Editing a nanobody against a PrcB C-terminal domain-containing protein

The starting design was a 116-residue nanobody that sat against strands and loops of a PrcB C-terminal domain-containing protein from Bacteroidota, using its framework as well as all three CDRs. Every structure here was generated by a model, and every outcome was computed from those structures rather than measured. Numbering runs sequentially along each chain, not by an antibody scheme.

Target sequence: MKRIIFSFFFLLFTLLFTNCKNSEKNNSKGKENSSEVPFSVLSEGNNGGFEQDTLLLIRSSEEMQAGWKKLFSNFVEQPDMPSVHFANQMVVILSMGEKNNGGYSIEVSKVVEKELQLAVFANYISPGQNCIVAEVISYPFVVISIPKKDKLVAISKNNVIAECK

Starting nanobody: QVQLQESGGGLVQAGGSLRLSCAASGNTSSIEIMGWYRQAPGKEREFVAGINAVQIAYADSVKGRFTISRDNAKNTVYLQMNSLKPEDTAVYYCAAETNLKPAVYWGQGTQVTVSS

Backbone model:
Amino acid sequence: MKRIIFSFFFLLFTLLFTNCKNSEKNNSKGKENSSEVPFSVLSEGNNGGFEQDTLLLIRSSEEMQAGWKKLFSNFVEQPDMPSVHFANQMVVILSMGEKNNGGYSIEVSKVVEKELQLAVFANYISPGQNCIVAEVISYPFVVISIPKKDKLVAISKNNVIAECK
Amino acid sequence: QVQLQESGGGLVQAGGSLRLSCAASGNTSSIEIMGWYRQAPGKEREFVAGINAVQIAYADSVKGRFTISRDNAKNTVYLQMNSLKPEDTAVYYCAAETNLKPAVYWGQGTQVTVSS
């Protein structure tokens, strides 16, 4: 019993020291990397209801109901709206707007908390030359949830041309 | 290398209105977001309102009373403050976050005083 108690206190004490030293020594600049914010993809697709290149920030259940209804306005049966706790979370909808074929998509790669904003890094993917694409009008979109912050959301777009044979 | 200049502060009675302006100069194409912050005596600086190309956000304490807007041709943001209360008394700062290093730029601040 006494040896287990000493081992438990020793391990706890060591972890606290290690965390404090490493955090402080790594720095001013490592904070930018340590500022990545978790996000979850709630929905994605290519038949959304936004005809324009859009960022929509949703901070309430009322805004979510309106945004979800608009996003799925091209659907005969709208998918069930996910449950979001807006006391702790907020939602971002990204849309590429109307595209002339089905070869386009949009994905979120990371979210970074900056001093005045949350930066959403997103790949805006276009079909390359000679890609075989569906010849349909499309409306690519992605919906994410992120922790609630009293900050604006900005998009860092990475325009990617997909390679095809 | 962004400069921000606030104007429009002053003394006003409760229930009154003021309009703040923030003119940006220098490398204004680097600006991603502009916003207003305020600091009351003995308090931490707090977010008031922000604007970028696609969205506007407000602190809960000012929603419905304050309006932020932007004139892109003049690189200027405005804060229309209506139904002012004594608790709105603060120094109001314009801020911009950019793609530069350092990324964040602040104005000098403008005093807003709301008398009861």

Much of the interface gathered around two target leucines. The binder's Y37, E97, V104 and W106 surrounded target L116, while its I33, Q55 and A57 lay against target L152. Charged residues bordered this patch: binder E32 formed a salt bridge with target K114, and binder F47 rested on target D150. The target also has an E32, so I label target residues throughout; unlabelled residues and all edits belong to the binder.

The first step, E97K, ranked higher than the start. The glutamate had touched target K114 and L116 and hydrogen-bonded to the latter's backbone. In a shifted pose, the lysine kept contact with target L116 and reached target E32, whose negative charge probably suited it. Y37 gained a hydrogen bond to the backbone of target E115 and I33 reached target L116, while the binder's own E32 lost its salt bridge and hydrogen bond. This design became the reference, the running best on which further edits were made and judged.

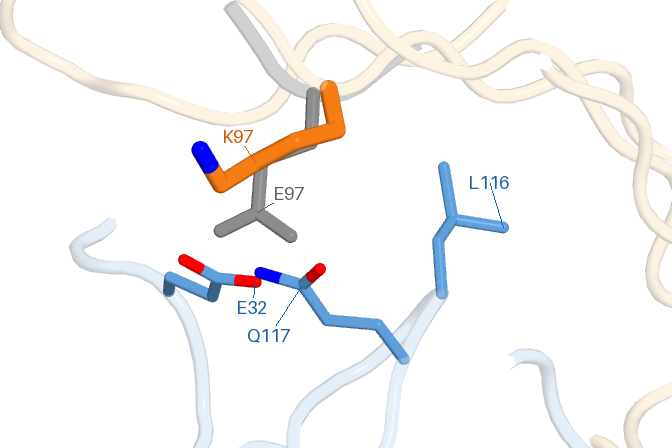
E97K with the old binder laid onto the new pose, showing the old side chain in gray, the new one in orange, and target E32, L116 and Q117 in blue. Only one of the repeated predictions is pictured each time, with dashes for its possible hydrogen bonds; the text follows the consensus of the predictions, so the two can differ.

Step two combined A57N with Y58V and gave a large predicted loss. In CDR2, A57 had nestled against target K151 and L152, while Y58 only grazed target D150. The variant could not be placed reliably on the target. A larger, polar asparagine may have fitted poorly where a methyl group sat, but either edit could have been responsible. Neither was kept.

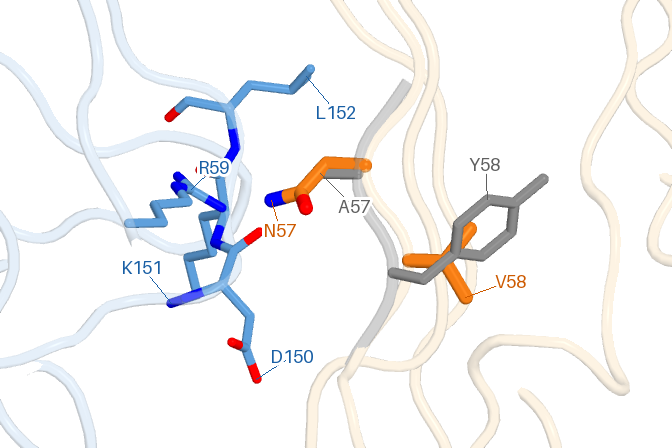
A57N and Y58V laid onto the earlier pose, near target D150, K151 and L152.

G50F, in step three, ranked far lower than the reference. This CDR2 glycine had made only glancing contact with target L152, and the phenylalanine variant had no dependable pose. A light contact need not mean spare room, and the ring may have crowded the target or neighbouring binder residues.

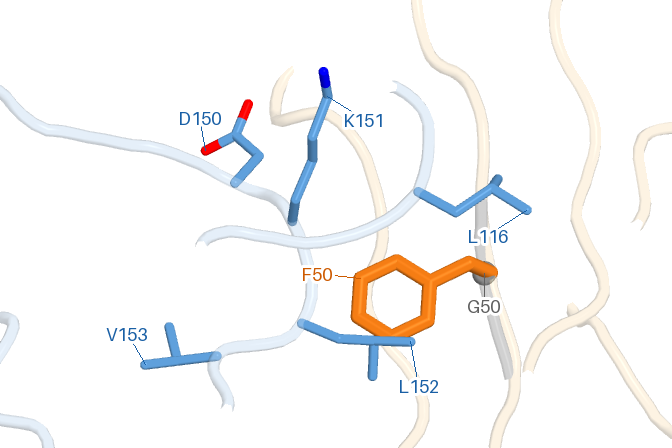
G50F laid onto the earlier pose, with target L116, K151, L152 and V153.

Step four, V104H, was predicted to weaken binding greatly. The CDR3 valine had leaned on target E32, and no convincing complex emerged with histidine. Its polar ring was perhaps a poor substitute for aliphatic packing, even beside an acidic residue.

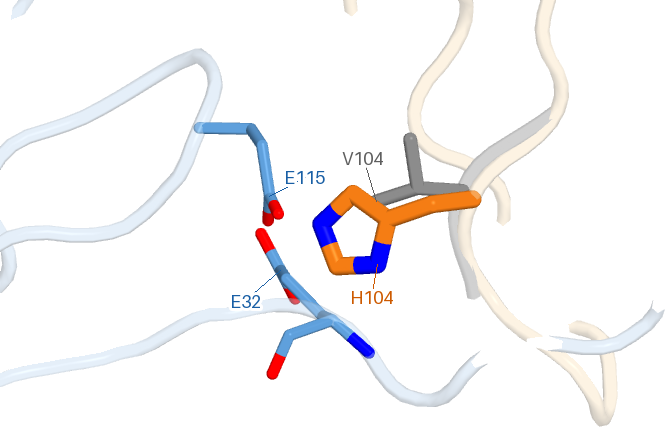
V104H laid onto the earlier pose, beside target E32 and E115.

In step five, Q55M and P102E together ranked lower. Methionine kept the contact with target L152 and added target L55 and L57, but gave up the glutamine's hydrogen bond to the backbone of target V153. In CDR3, P102 had touched target K29; the glutamate instead formed a salt bridge with target K114 while sitting near the like charge of target E32. K97 gained a salt bridge to target E32, but Y37 lost packing on target E115 and a hydrogen bond to target K151. Both edits involved trade-offs, and their effects could not be separated.

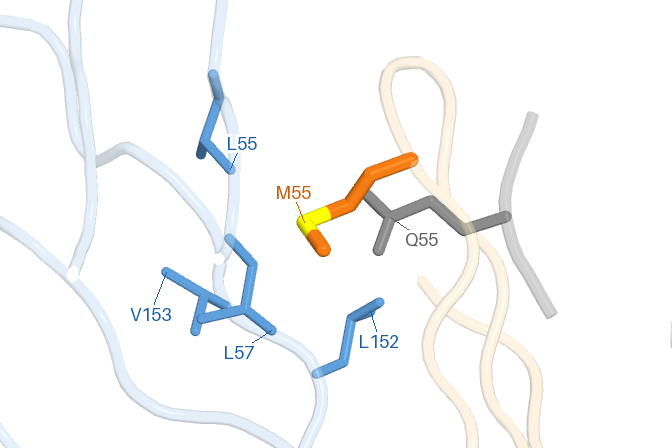
Q55M with target L55, L57, L152 and V153.

Step six paired I33N with I56R, for a large predicted loss. I33 in CDR1 had spanned target L116, Q117 and L152, whereas I56 in CDR2 merely brushed target L152. The variant had no reliable pose. Losing a hydrophobic link between the two target leucines was a plausible cause, although the arginine could also have contributed.

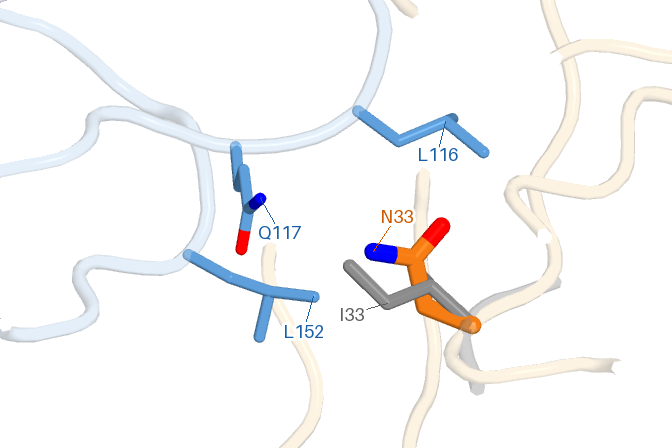
I33N laid onto the earlier pose, with target L116, Q117 and L152.

Step seven paired A95I with K101P and was predicted to strengthen binding. At the base of CDR3, alanine had touched only target L116, while isoleucine also reached target E115. Neither lysine nor proline at 101 made a lasting target contact. F47 moved from target D150 to target L116, K97 left that leucine, and A103 replaced P102 against target K29. V104 also gained a backbone-to-backbone hydrogen bond with target G30. Fuller packing at 95, a stiffer loop from the proline, or both could explain the gain. Both edits joined E97K in the reference.

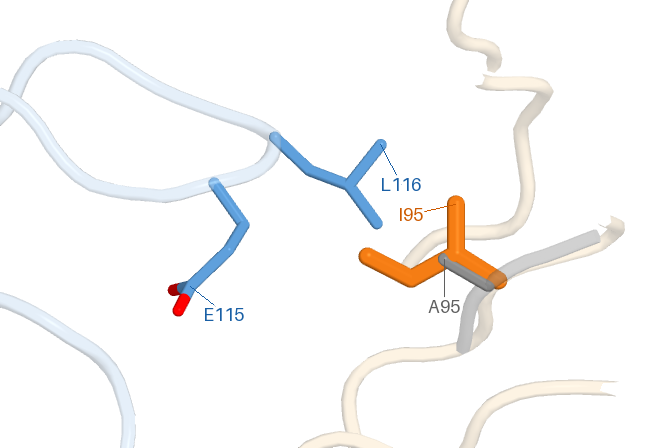
A95I with target E115 and L116.

A57S with Y105V, the eighth step, ranked far lower. A57 had sat against target K151 and L152, and Y105 in CDR3 against target K29. With no trustworthy pose for the variant, the cause stayed uncertain. Serine added polarity at a packing site, while valine removed an aromatic face of the kind that often lies along a lysine side chain.

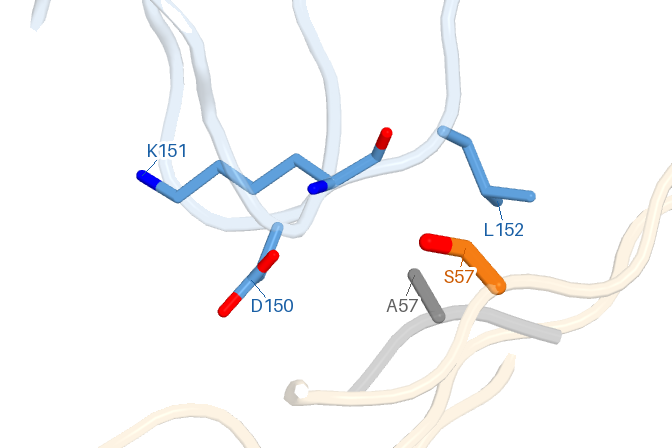
A57S with target D150, K151 and L152.

In step nine, V104P brought a large predicted loss. Valine had packed against target E32 and shared a backbone hydrogen bond with target G30; proline touched target E115 instead. The backbone bond between W106 and target S28 also disappeared, as did the contacts of A103 with target K29 and Q108 with target N26. Proline has no backbone NH to donate and restricts the chain's shape, so it probably disrupted the pairing along this whole stretch.

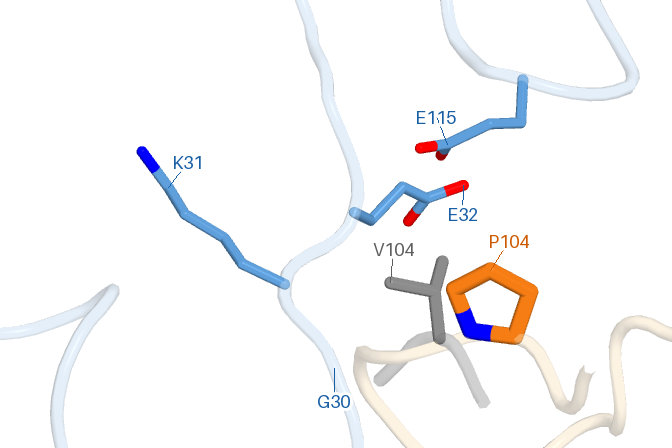
V104P with target G30, K31, E32 and E115.

Step ten tested A57V alone, and it ranked far lower. Valine kept the alanine's contacts with target K151 and L152 and added target D150, which F47 also regained. However, Y37 lost its hydrogen bond to target K151, F47 came off that lysine, and N52 came off target L152. The branched side chain seemed to gain its contact at its neighbours' expense, suggesting a tight space best suited to alanine. That reading also fitted the earlier pairs containing asparagine and serine.

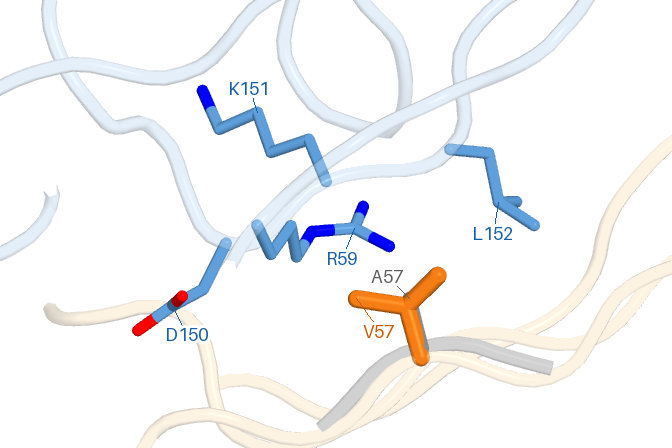
A57V with target R59, D150, K151 and L152.

I95Y, at step eleven, was predicted to weaken binding sharply. Isoleucine had fitted against target E115 and L116, whereas the tyrosine variant could not be positioned with confidence. Since the site had accommodated both alanine and isoleucine, the long, rigid ring probably exceeded the room available.

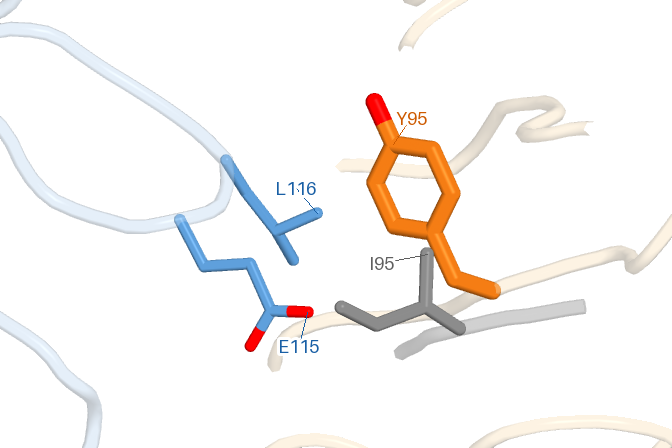
I95Y with target E115 and L116.

Step twelve combined Y58H with V104L and ranked higher. Histidine skimmed target D150 much as tyrosine had. Leucine preserved the backbone bond to target G30 and the packing on target E32, and extended to target E115 as well. Elsewhere, D60 gained contact with target D150 and Y37 lost its hydrogen bond to target K151. The longer aliphatic reach at 104 was the more visible explanation, but neither edit was tested alone. Both were carried into the reference.

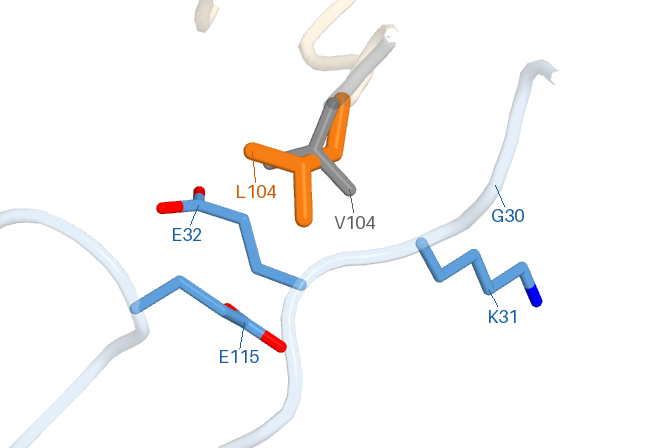
V104L with target G30, K31, E32 and E115.

For step thirteen, I51L plus the reversion K97E gave a predicted loss. Either side chain at 51, in CDR2, scarcely reached target L152. The glutamate hydrogen-bonded to target Q117 and the backbone of target L116, but placed a negative charge near target E32, where lysine had packed. W106 also lost its backbone bond to target S28. Repulsion was a reasonable suspect, though this pair could not establish it.

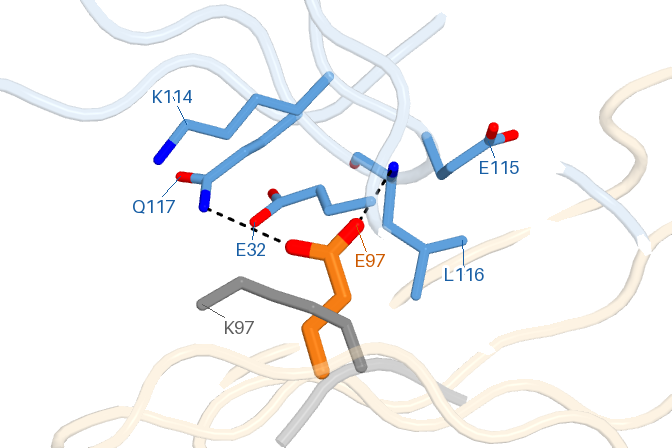
K97E with target E32, L116 and Q117.

N52S with K97E, in step fourteen, ranked far lower. The CDR2 asparagine had rested on target L152; in a shifted pose, serine touched target A154 and hydrogen-bonded to the backbone of target V153. E97 contacted target K114, L116 and Q117 but again lay near target E32. Although V54 picked up contacts, Y37 traded its hold on target E115 for packing on target L116, and F47 left target K151. The new arrangement apparently did not repay what it displaced.

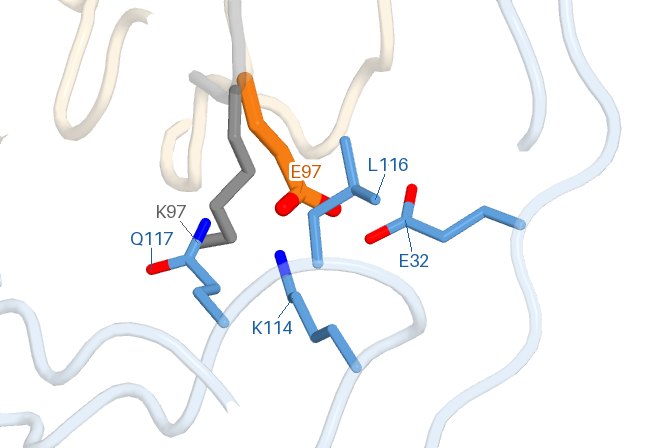
K97E with the old binder laid onto the new pose, showing target E32, K114, L116 and Q117.

Step fifteen made K97E by itself and was predicted to weaken binding. Glutamate again packed on target L116 and hydrogen-bonded to its backbone and to target Q117, yet these gains seemed not to offset having an acid instead of lysine beside target E32. This agreed with the first step. The milder loss than in step fourteen also suggested that N52S had carried a cost there.

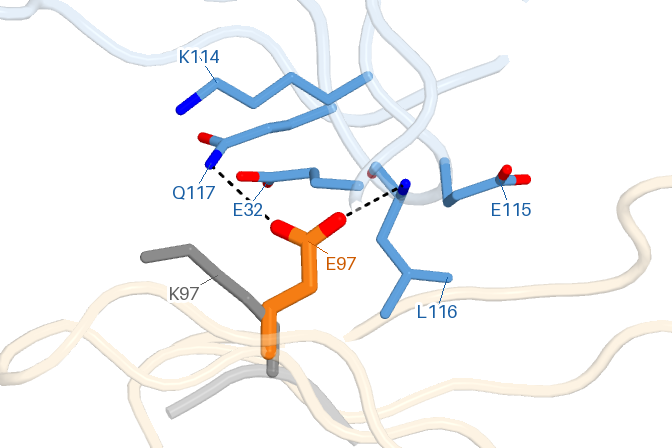
K97E with target E32, E115, L116 and Q117.

A large predicted loss followed I56L and A59Q in step sixteen. Both original CDR2 residues lay at the margin, I56 just reaching target L152 and A59 just reaching target D150. The variant yielded no credible pose, and those faint contacts did not explain so large an effect.

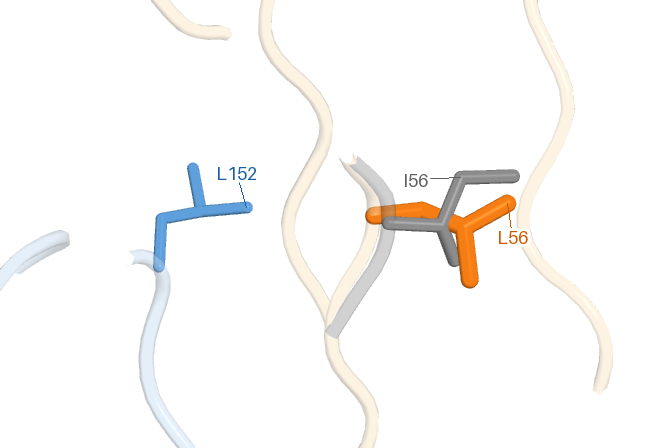
I56L laid onto the earlier pose, near target L152.

Step seventeen, I51L alone, ranked lower, leaving the reference unchanged. Isoleucine and leucine both only brushed target L152, so the contacts offered no explanation. The altered branching may have affected how CDR2 was supported from within.

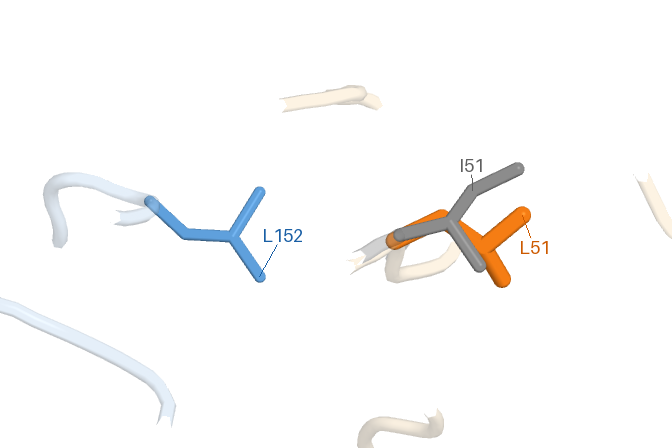
I51L near target L152.

The best design overall was the reference from step twelve, carrying Y58H, A95I, E97K, K101P and V104L. It ranked far higher than the start, and its interface was predicted with confidence.

Final nanobody: QVQLQESGGGLVQAGGSLRLSCAASGNTSSIEIMGWYRQAPGKEREFVAGINAVQIAHADSVKGRFTISRDNAKNTVYLQMNSLKPEDTAVYYCIAKTNLPPALYWGQGTQVTVSS

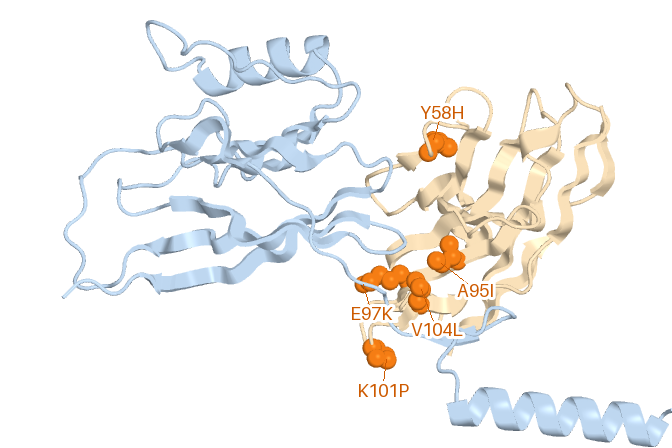
The whole final complex, with the target in pale blue, the binder in pale orange and the side chains that differ from the start as orange spheres.

The predictions favored closely fitted packing around target L116 and L152: hydrophobic I33 between them, aromatic F47 and aliphatic I95 on the first, and N52, Q55 and a small A57 on the second. Y37 and Q55 supplied hydrogen bonds to the target backbone. Along target S28 to G30, they favored backbone pairing through L104 and W106, with an aliphatic side chain at 104 and with A103 and Y105 against target K29. Around the edge, lysine at 97 was preferred to glutamate beside target E32, and the unedited D60 and K63 formed salt bridges with target K148 and D150, respectively.

The clearest things to avoid were aromatic bulk at 50 or 95, valine at 57, histidine or proline at 104, glutamate at 97 and leucine at 51. The substitutions at 33, 52, 55, 56, 59, 102 and 105 ranked lower only as parts of pairs, so the case against each was less certain. Overall, the predictions favored modest additions of packing that preserved the backbone pairing and left the snug fit of CDR2 undisturbed.